Researcher: The target is glucose-6-phosphate isomerase: MKKEYEKKTVRKLNDMKDRFKNTKGVRGNPLLYTVYINDFRTYETGLTVIEPGTINKEFYMTKGHRHKKPSREIYIPLSGKGKLLLQGAKAKLISMKKGEVYIIPKNQGHRLINTGNKRFEILTIYSKDTGHDYNFKFKKRVFK

The starting binder is a nanobody: EVQLVESGGGLVQAGGSLRLSCVASGIELSSRLLAWYRQPPGNERDWVATIYGGKTIYADSVKGRFTVSRDNAKNTLYLQMNSLEPEDTATYYCWDLRENIWGQGTLVTVSS

Predicted complex (target, then binder):
Amino acid sequence: MKKEYEKKTVRKLNDMKDRFKNTKGVRGNPLLYTVYINDFRTYETGLTVIEPGTINKEFYMTKGHRHKKPSREIYIPLSGKGKLLLQGAKAKLISMKKGEVYIIPKNQGHRLINTGNKRFEILTIYSKDTGHDYNFKFKKRVFK
Amino acid sequence: EVQLVESGGGLVQAGGSLRLSCVASGIELSSRLLAWYRQPPGNERDWVATIYGGKTIYADSVKGRFTVSRDNAKNTLYLQMNSLEPEDTATYYCWDLRENIWGQGTLVTVSS
Repeated sequence: MKKEYEKKTVRKLNDMKDRFKNTKGVRGNPLLYTVYINDFRTYETGLTVIEPGTINKEFYMTKGHRHKKPSREIYIPLSGKGKLLLQGAKAKLISMKKGEVYIIPKNQGHRLINTGNKRFEILTIYSKDTGHDYNFKFKKRVFK
Repeated sequence: EVQLVESGGGLVQAGGSLRLSCVASGIELSSRLLAWYRQPPGNERDWVATIYGGKTIYADSVKGRFTVSRDNAKNTLYLQMNSLEPEDTATYYCWDLRENIWGQGTLVTVSS
């Protein structure tokens, strides 16, 4: 029985300060989220765990990106409370429901946000070789 | 202790059908995020299908041919495979995605 994921990505505040509206007065370098990843031939599957909390009232969130190539990304919330921010020409904020399947539209920026008081856990399944456009700018923020 | 045991693999002709089973113990499958994945001989693992709640999702290569289902009374996950092709030859595993637990696998060989 195997319980260890093959790899993980850890994001702390210092990895993404520019993504928050205001980091003034924040002490330390809190953990924001971890993505545990198994790498398959065509897809990666991962468990995204977003910690509860805020940076000057802005909820913890994933770094956020748009894919460089057309692809699909699938999110399945497992526990906790959160929102999915999707952005094409306009921003759309979706309150996610446990057990529902969210397919990320092509060419849209996407970001997960923990709006609850416990860990927000999401299964992610996404195509490999799609690239990430982290320079993409989101137009909407989510505050407590 | 959680265990997943796959069965139902075997040799089948192209165009044929086969039904795989995954019997779970130590967990109740009804509330679990479950998947099938496969490993072709000499290749990396490949995702096949996922089921959570009443929702199912398939890899593009199997969509329309494979169906995942669950029998909660028997604590068993199924993979119905139809219109099998030689490229479907692999060891098939069921997988609890959240706990990252898998079975020993069952071999499916599709001959032309």

How does it sit?

Modeller: Every structure and outcome here comes from computation rather than measurement. Numbering runs sequentially along each chain, not by an antibody scheme. The binder's framework lies against target F40, R41 and Y43. CDR2 covers target I74, I76, L78 and the loop around G99, while CDR1 touches target L123. CDR3 reaches the target's N-terminus and E121.

Researcher: Binder G53 has no steady target contact. Does G to L at position 53 make the association less stable?

Modeller: No, it is predicted to become more stable, and this variant becomes the reference, the design we build on. Leucine rests against target K98 and G99, probably adding packing that glycine cannot supply. Binder Y52 also gains a hydrogen bond to target L78's backbone, and binder W47 meets target F40.

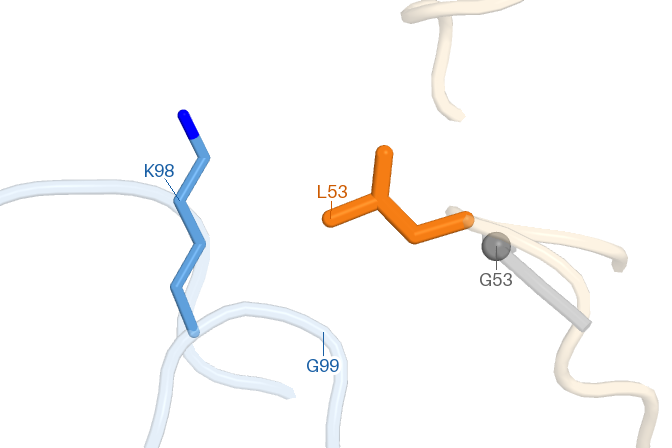
G to L at position 53 beside target K98 and G99, with old in gray, new in orange and target residues in blue. The close-ups each come from a single predicted structure, whose polar contacts are dashed; only those that persist from model to model count as bonds in the text.

Researcher: Following L to F at position 53, beside target K98 and G99, how does binding compare?

Modeller: Predicted binding is comparable, so leucine stays. Phenylalanine touches only target G99, and binder Y52's hydrogen bond shifts to target P77's backbone. The ring seems to offer no net benefit.

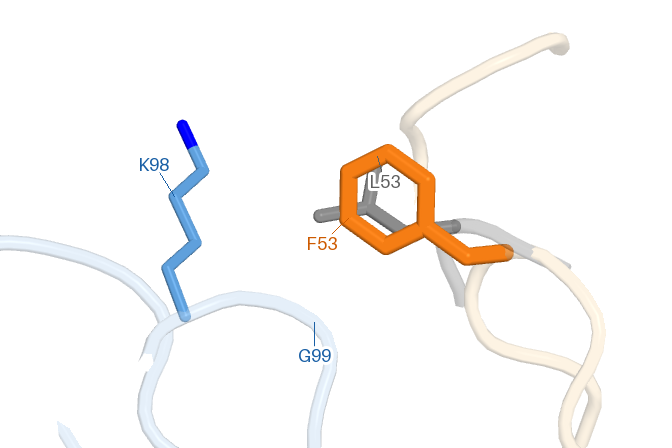
L to F at position 53, with target K98 and G99.

Researcher: Binder E28 has no steady contact, and I57 touches target I74. Can E to T at position 28 with I to V at position 57 out-bind the reference?

Modeller: Yes, it is predicted to, and both mutations carry forward. Threonine has no steady partner either, while valine touches target I74 and V101. The smaller side chain may fit this hydrophobic patch better, but neither mutation can be credited alone.

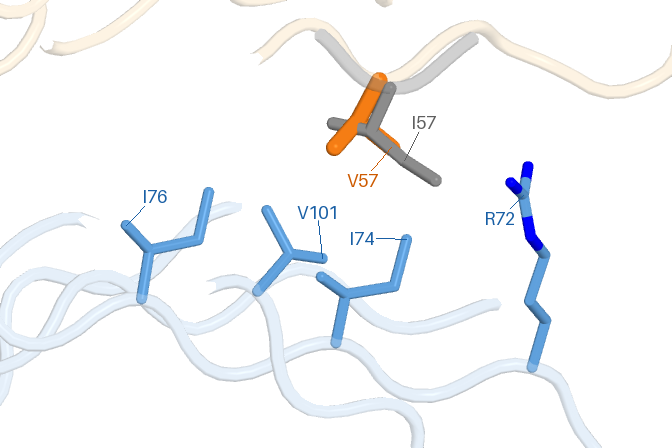
I to V at position 57, near target I74, I76 and V101.

Researcher: Binder S31 has no lasting contact, L33 touches target L78 and L123, and L97 touches target L123 and bonds through its backbone to target Y5. Do S to D at position 31, L to P at position 33 and L to Q at position 97 together destabilize the association?

Modeller: No, the modelled association is more stable, making this the reference. Contacts at those positions are unchanged, and binder R98 loses a hydrogen bond to target S79, so the contacts don't explain the gain.

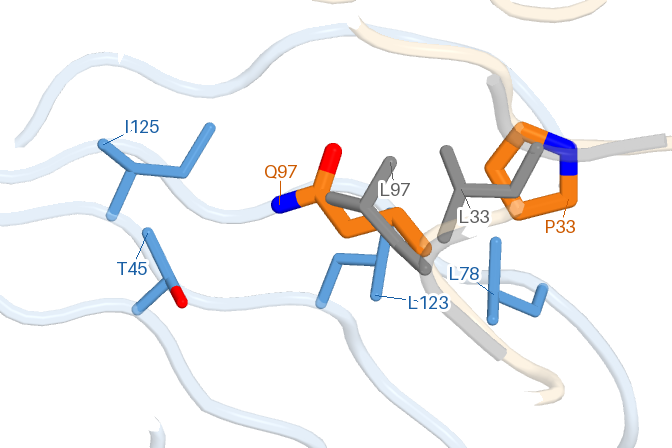
L to Q at position 97 and L to P at position 33, near target L78 and L123.

Researcher: Binder Y58's backbone hydrogen-bonds to target R72. How does Y to H at position 58 compare?

Modeller: It is expected to bind comparably, and tyrosine stays. Binder V57 loses target V101, but histidine keeps the bond, which presumably needs no particular side chain.

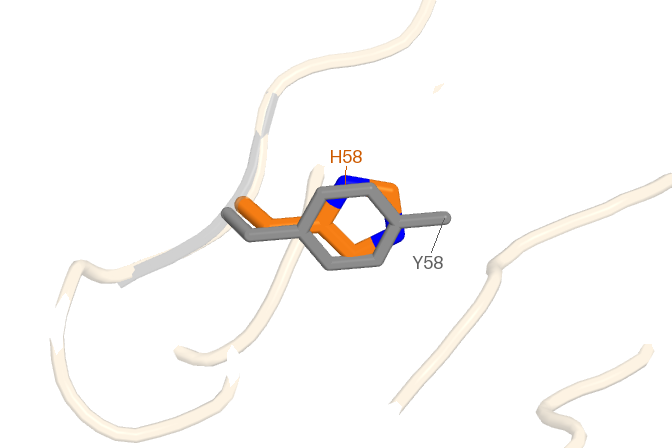
Y to H at position 58, with no target residue close enough to draw.

Researcher: Binder V57 lies against target I74 and V101. Can V to Y at position 57 beat the reference?

Modeller: No, predicted binding falls far short. Tyrosine touches target I74 and I103, losing V101, and binder D60 loses its backbone bond to target Y43. The ring may be too bulky here, shifting the binder.

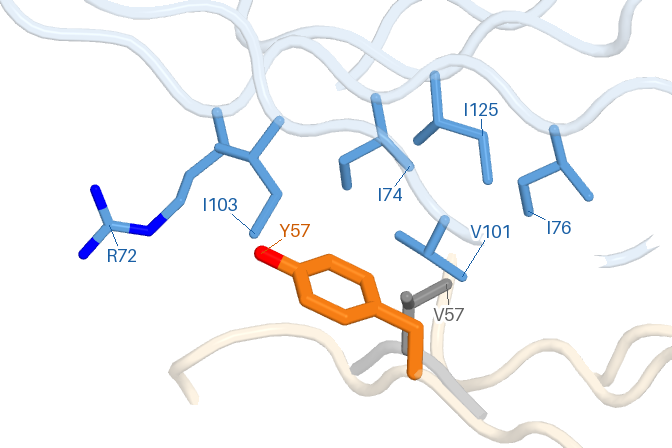
V to Y at position 57, among target I74, V101 and I103.

Researcher: Binder K55 salt-bridges target E100 and touches target V101, Y58 bonds to target R72, and I101 touches target M1 and K2. Do K to R at position 55, Y to T at position 58 and I to L at position 101 make the association less stable?

Modeller: Yes, computed stability drops. Those contacts survive except the one with target V101, and binder W47 loses target F40. Lost packing may be the cause, though no single mutation can be blamed.

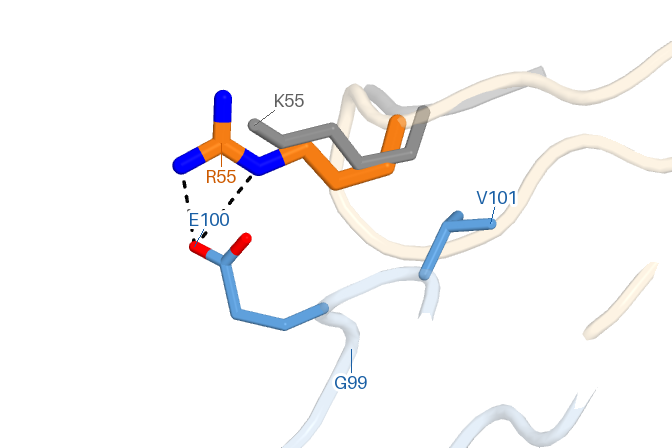
K to R at position 55, beside target G99, E100 and V101.

Researcher: Binder P33 touches target L78 and L123, and V57 touches target I74 and V101. How does the binder fare after P to V at position 33 and V to I at position 57?

Modeller: It is predicted to bind worse than the reference. Isoleucine keeps both partners, but binder V33 loses target L123, and binder L53 loses target G99. The pair may seat the binder less snugly.

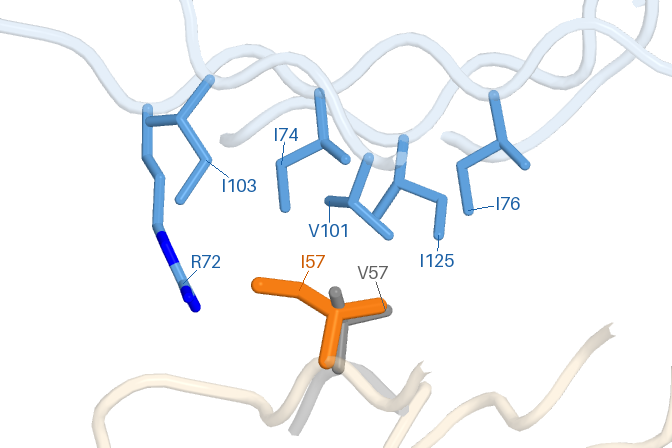
V to I at position 57, near target I74, I76 and V101.

Researcher: Binder Y52 touches target I76, L78, K98 and G99 and bonds to L78's backbone. Binder W95 touches target F40 and T45. Can Y to R at position 52 with W to S at position 95 out-bind the reference?

Modeller: No, it is predicted to be far worse. The binder cannot be placed reliably, so its new contacts are unknown. Removing both aromatic side chains plausibly strips away hydrophobic packing.

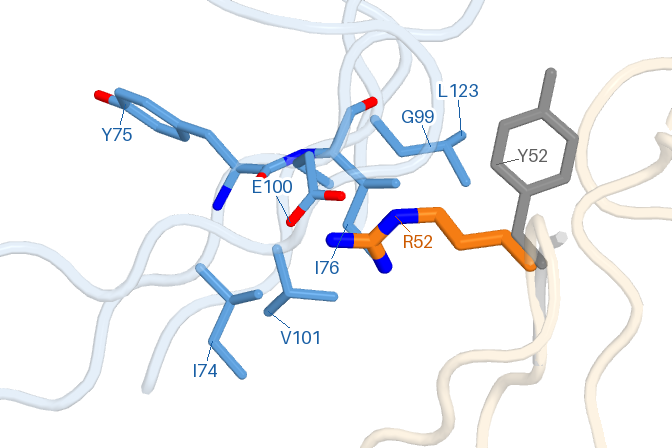
Y to R at position 52, overlaid on the reference pose near target I76, G99 and V101.

Researcher: Binder P33 and Q97 both touch target L123, with P33 also on target L78 and Q97's backbone bonded to target Y5. Do P to V at position 33 and Q to A at position 97 destabilize the association?

Modeller: Yes, it is modelled as less stable. Valine meets target I76 and L78, while alanine only grazes target L123 and loses the backbone bond. Both variants with V33 lose its L123 contact, which may matter, but neither isolates that mutation.

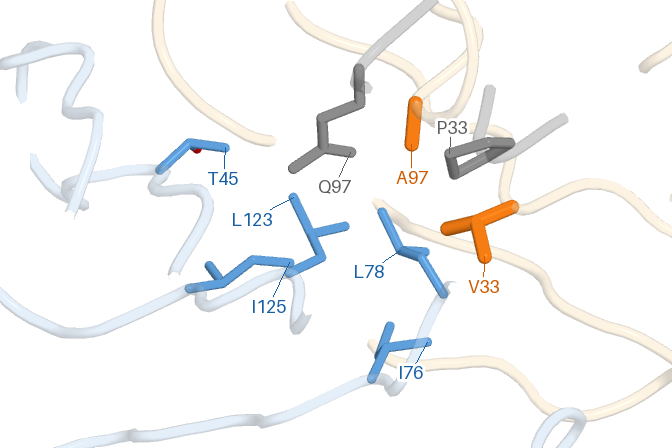
P to V at position 33 and Q to A at position 97, near target I76, L78 and L123.

Researcher: How does Y to R at position 52 compare on its own, replacing the ring against target I76, L78, K98 and G99?

Modeller: Predicted binding is far worse, again without a reliable placement. This mutation suffices for a large loss, probably because flexible, charged arginine suits the hydrophobic patch and nearby target K98 poorly. The separate effect of changing binder W95 remains unknown.

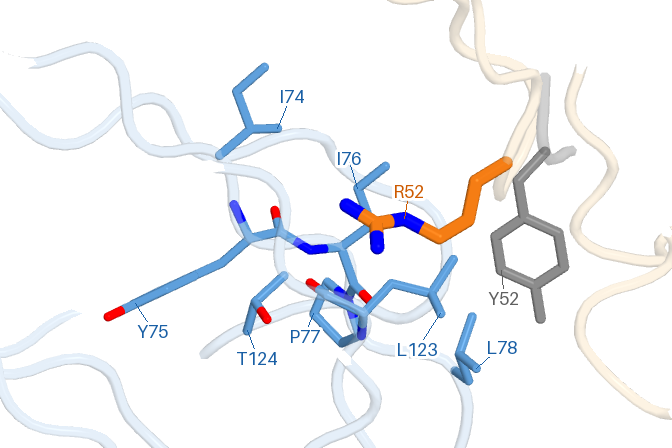
Y to R at position 52, overlaid on the reference pose near target I76, P77 and L78.

Researcher: Binder P33 touches target L78 and L123. Binder R98 salt-bridges target E121, touches target L78 and bonds through its backbone to target Y5. Can P to I at position 33 with R to I at position 98 beat the reference?

Modeller: No, expected binding falls far short, with no trustworthy structure. Isoleucine cannot form the salt bridge, a plausible cost, though position 33 may contribute.

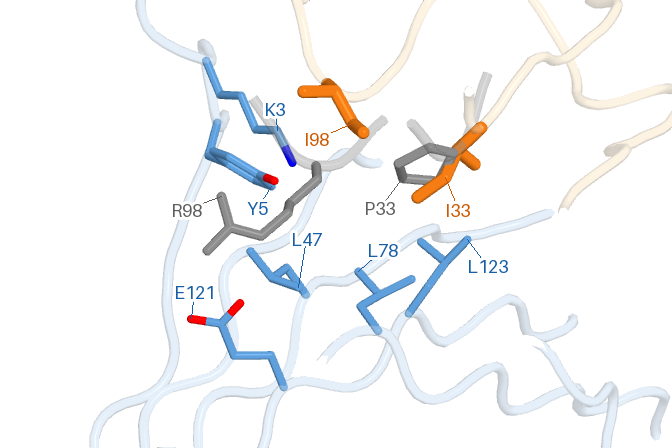
R to I at position 98 and P to I at position 33, near target L78, E121 and L123.

Researcher: Binder T50 grazes target I76 and I125, and L53 touches target K98 and G99. Binder N100 rests on target Y5 and hydrogen-bonds to target N38 and the K3 and E4 backbones. Do T to I at position 50, L to I at position 53 and N to Y at position 100 lower stability?

Modeller: Yes, predicted stability falls greatly. Binder I50 settles against target I76 and I125, but binder I53 loses target K98. Tyrosine keeps the N38 bond and main-chain pairing with K3, losing the other bonds to the target's backbone. Compact asparagine may suit that stretch better, but the effects are inseparable.

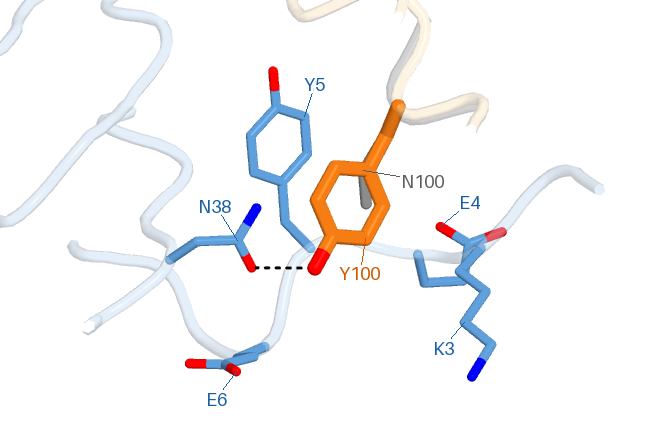
N to Y at position 100, beside target K3, E4, Y5 and N38.

Researcher: Binder L53 adjoins target K98 and G99, and binder R98 pairs with target E121. Following L to E at position 53 and R to H at position 98, how does binding compare?

Modeller: It is predicted to be far worse. Glutamate gains a salt bridge to target K98. Histidine touches target L47 and L78, but loses the bond to target Y5 and only hydrogen-bonds to E121. Binder D46's bridge to target R41 also breaks. The new charge pair apparently cannot offset these losses.

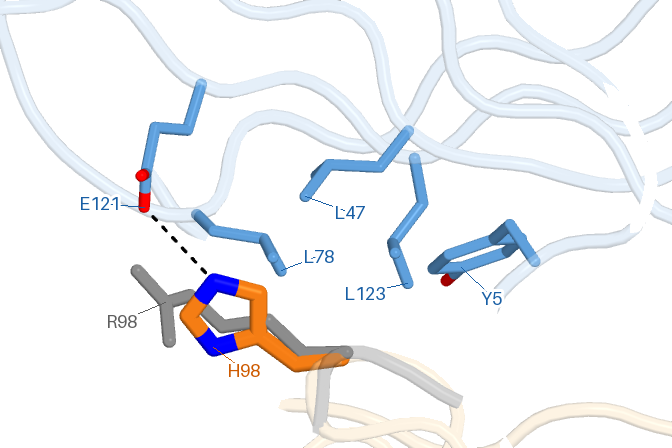
R to H at position 98, near target Y5, L47, L78 and E121.

Researcher: Binder Y52 lies on the target's I76 patch and bonds to target L78's backbone. Can Y to F at position 52 out-bind the reference?

Modeller: No, computed binding falls far short. Phenylalanine keeps the packing but lacks the hydroxyl and loses the bond. Binder D46 also loses its bridge, and binder W47 leaves target F40. The hydroxyl probably helps anchor the binder.

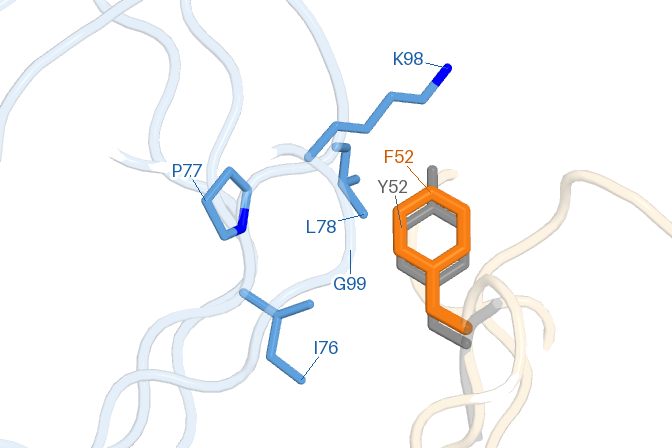
Y to F at position 52, beside target I76, L78, K98 and G99.

Researcher: Which design is best overall?

Modeller: The reference carrying T28, D31, P33, L53, V57 and Q97. Its modelled interface is confident, and it is predicted to bind far better than the start: EVQLVESGGGLVQAGGSLRLSCVASGITLSDRPLAWYRQPPGNERDWVATIYLGKTVYADSVKGRFTVSRDNAKNTLYLQMNSLEPEDTATYYCWDQRENIWGQGTLVTVSS

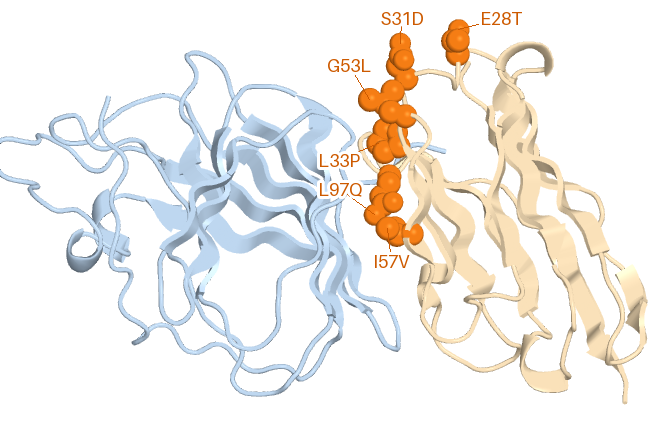
The final complex, with the target pale blue, the binder pale orange and changed side chains as orange spheres.

Researcher: What does this target want from a binder?

Modeller: The predictions favor tyrosine at binder position 52, offering both a ring and a hydroxyl, a hydrophobic leucine or phenylalanine at 53, and compact valine at 57. Less directly, combined mutations support binder P33 against target L123, and keeping binder K55 and R98 for salt bridges and N100 for hydrogen bonds. Binder D46, W47 and W95 supply charge pairing and aromatic packing around target F40 and R41. The predictions disfavor arginine or phenylalanine at 52, bulky tyrosine at 57, and combinations that give up the salt bridge to target E121.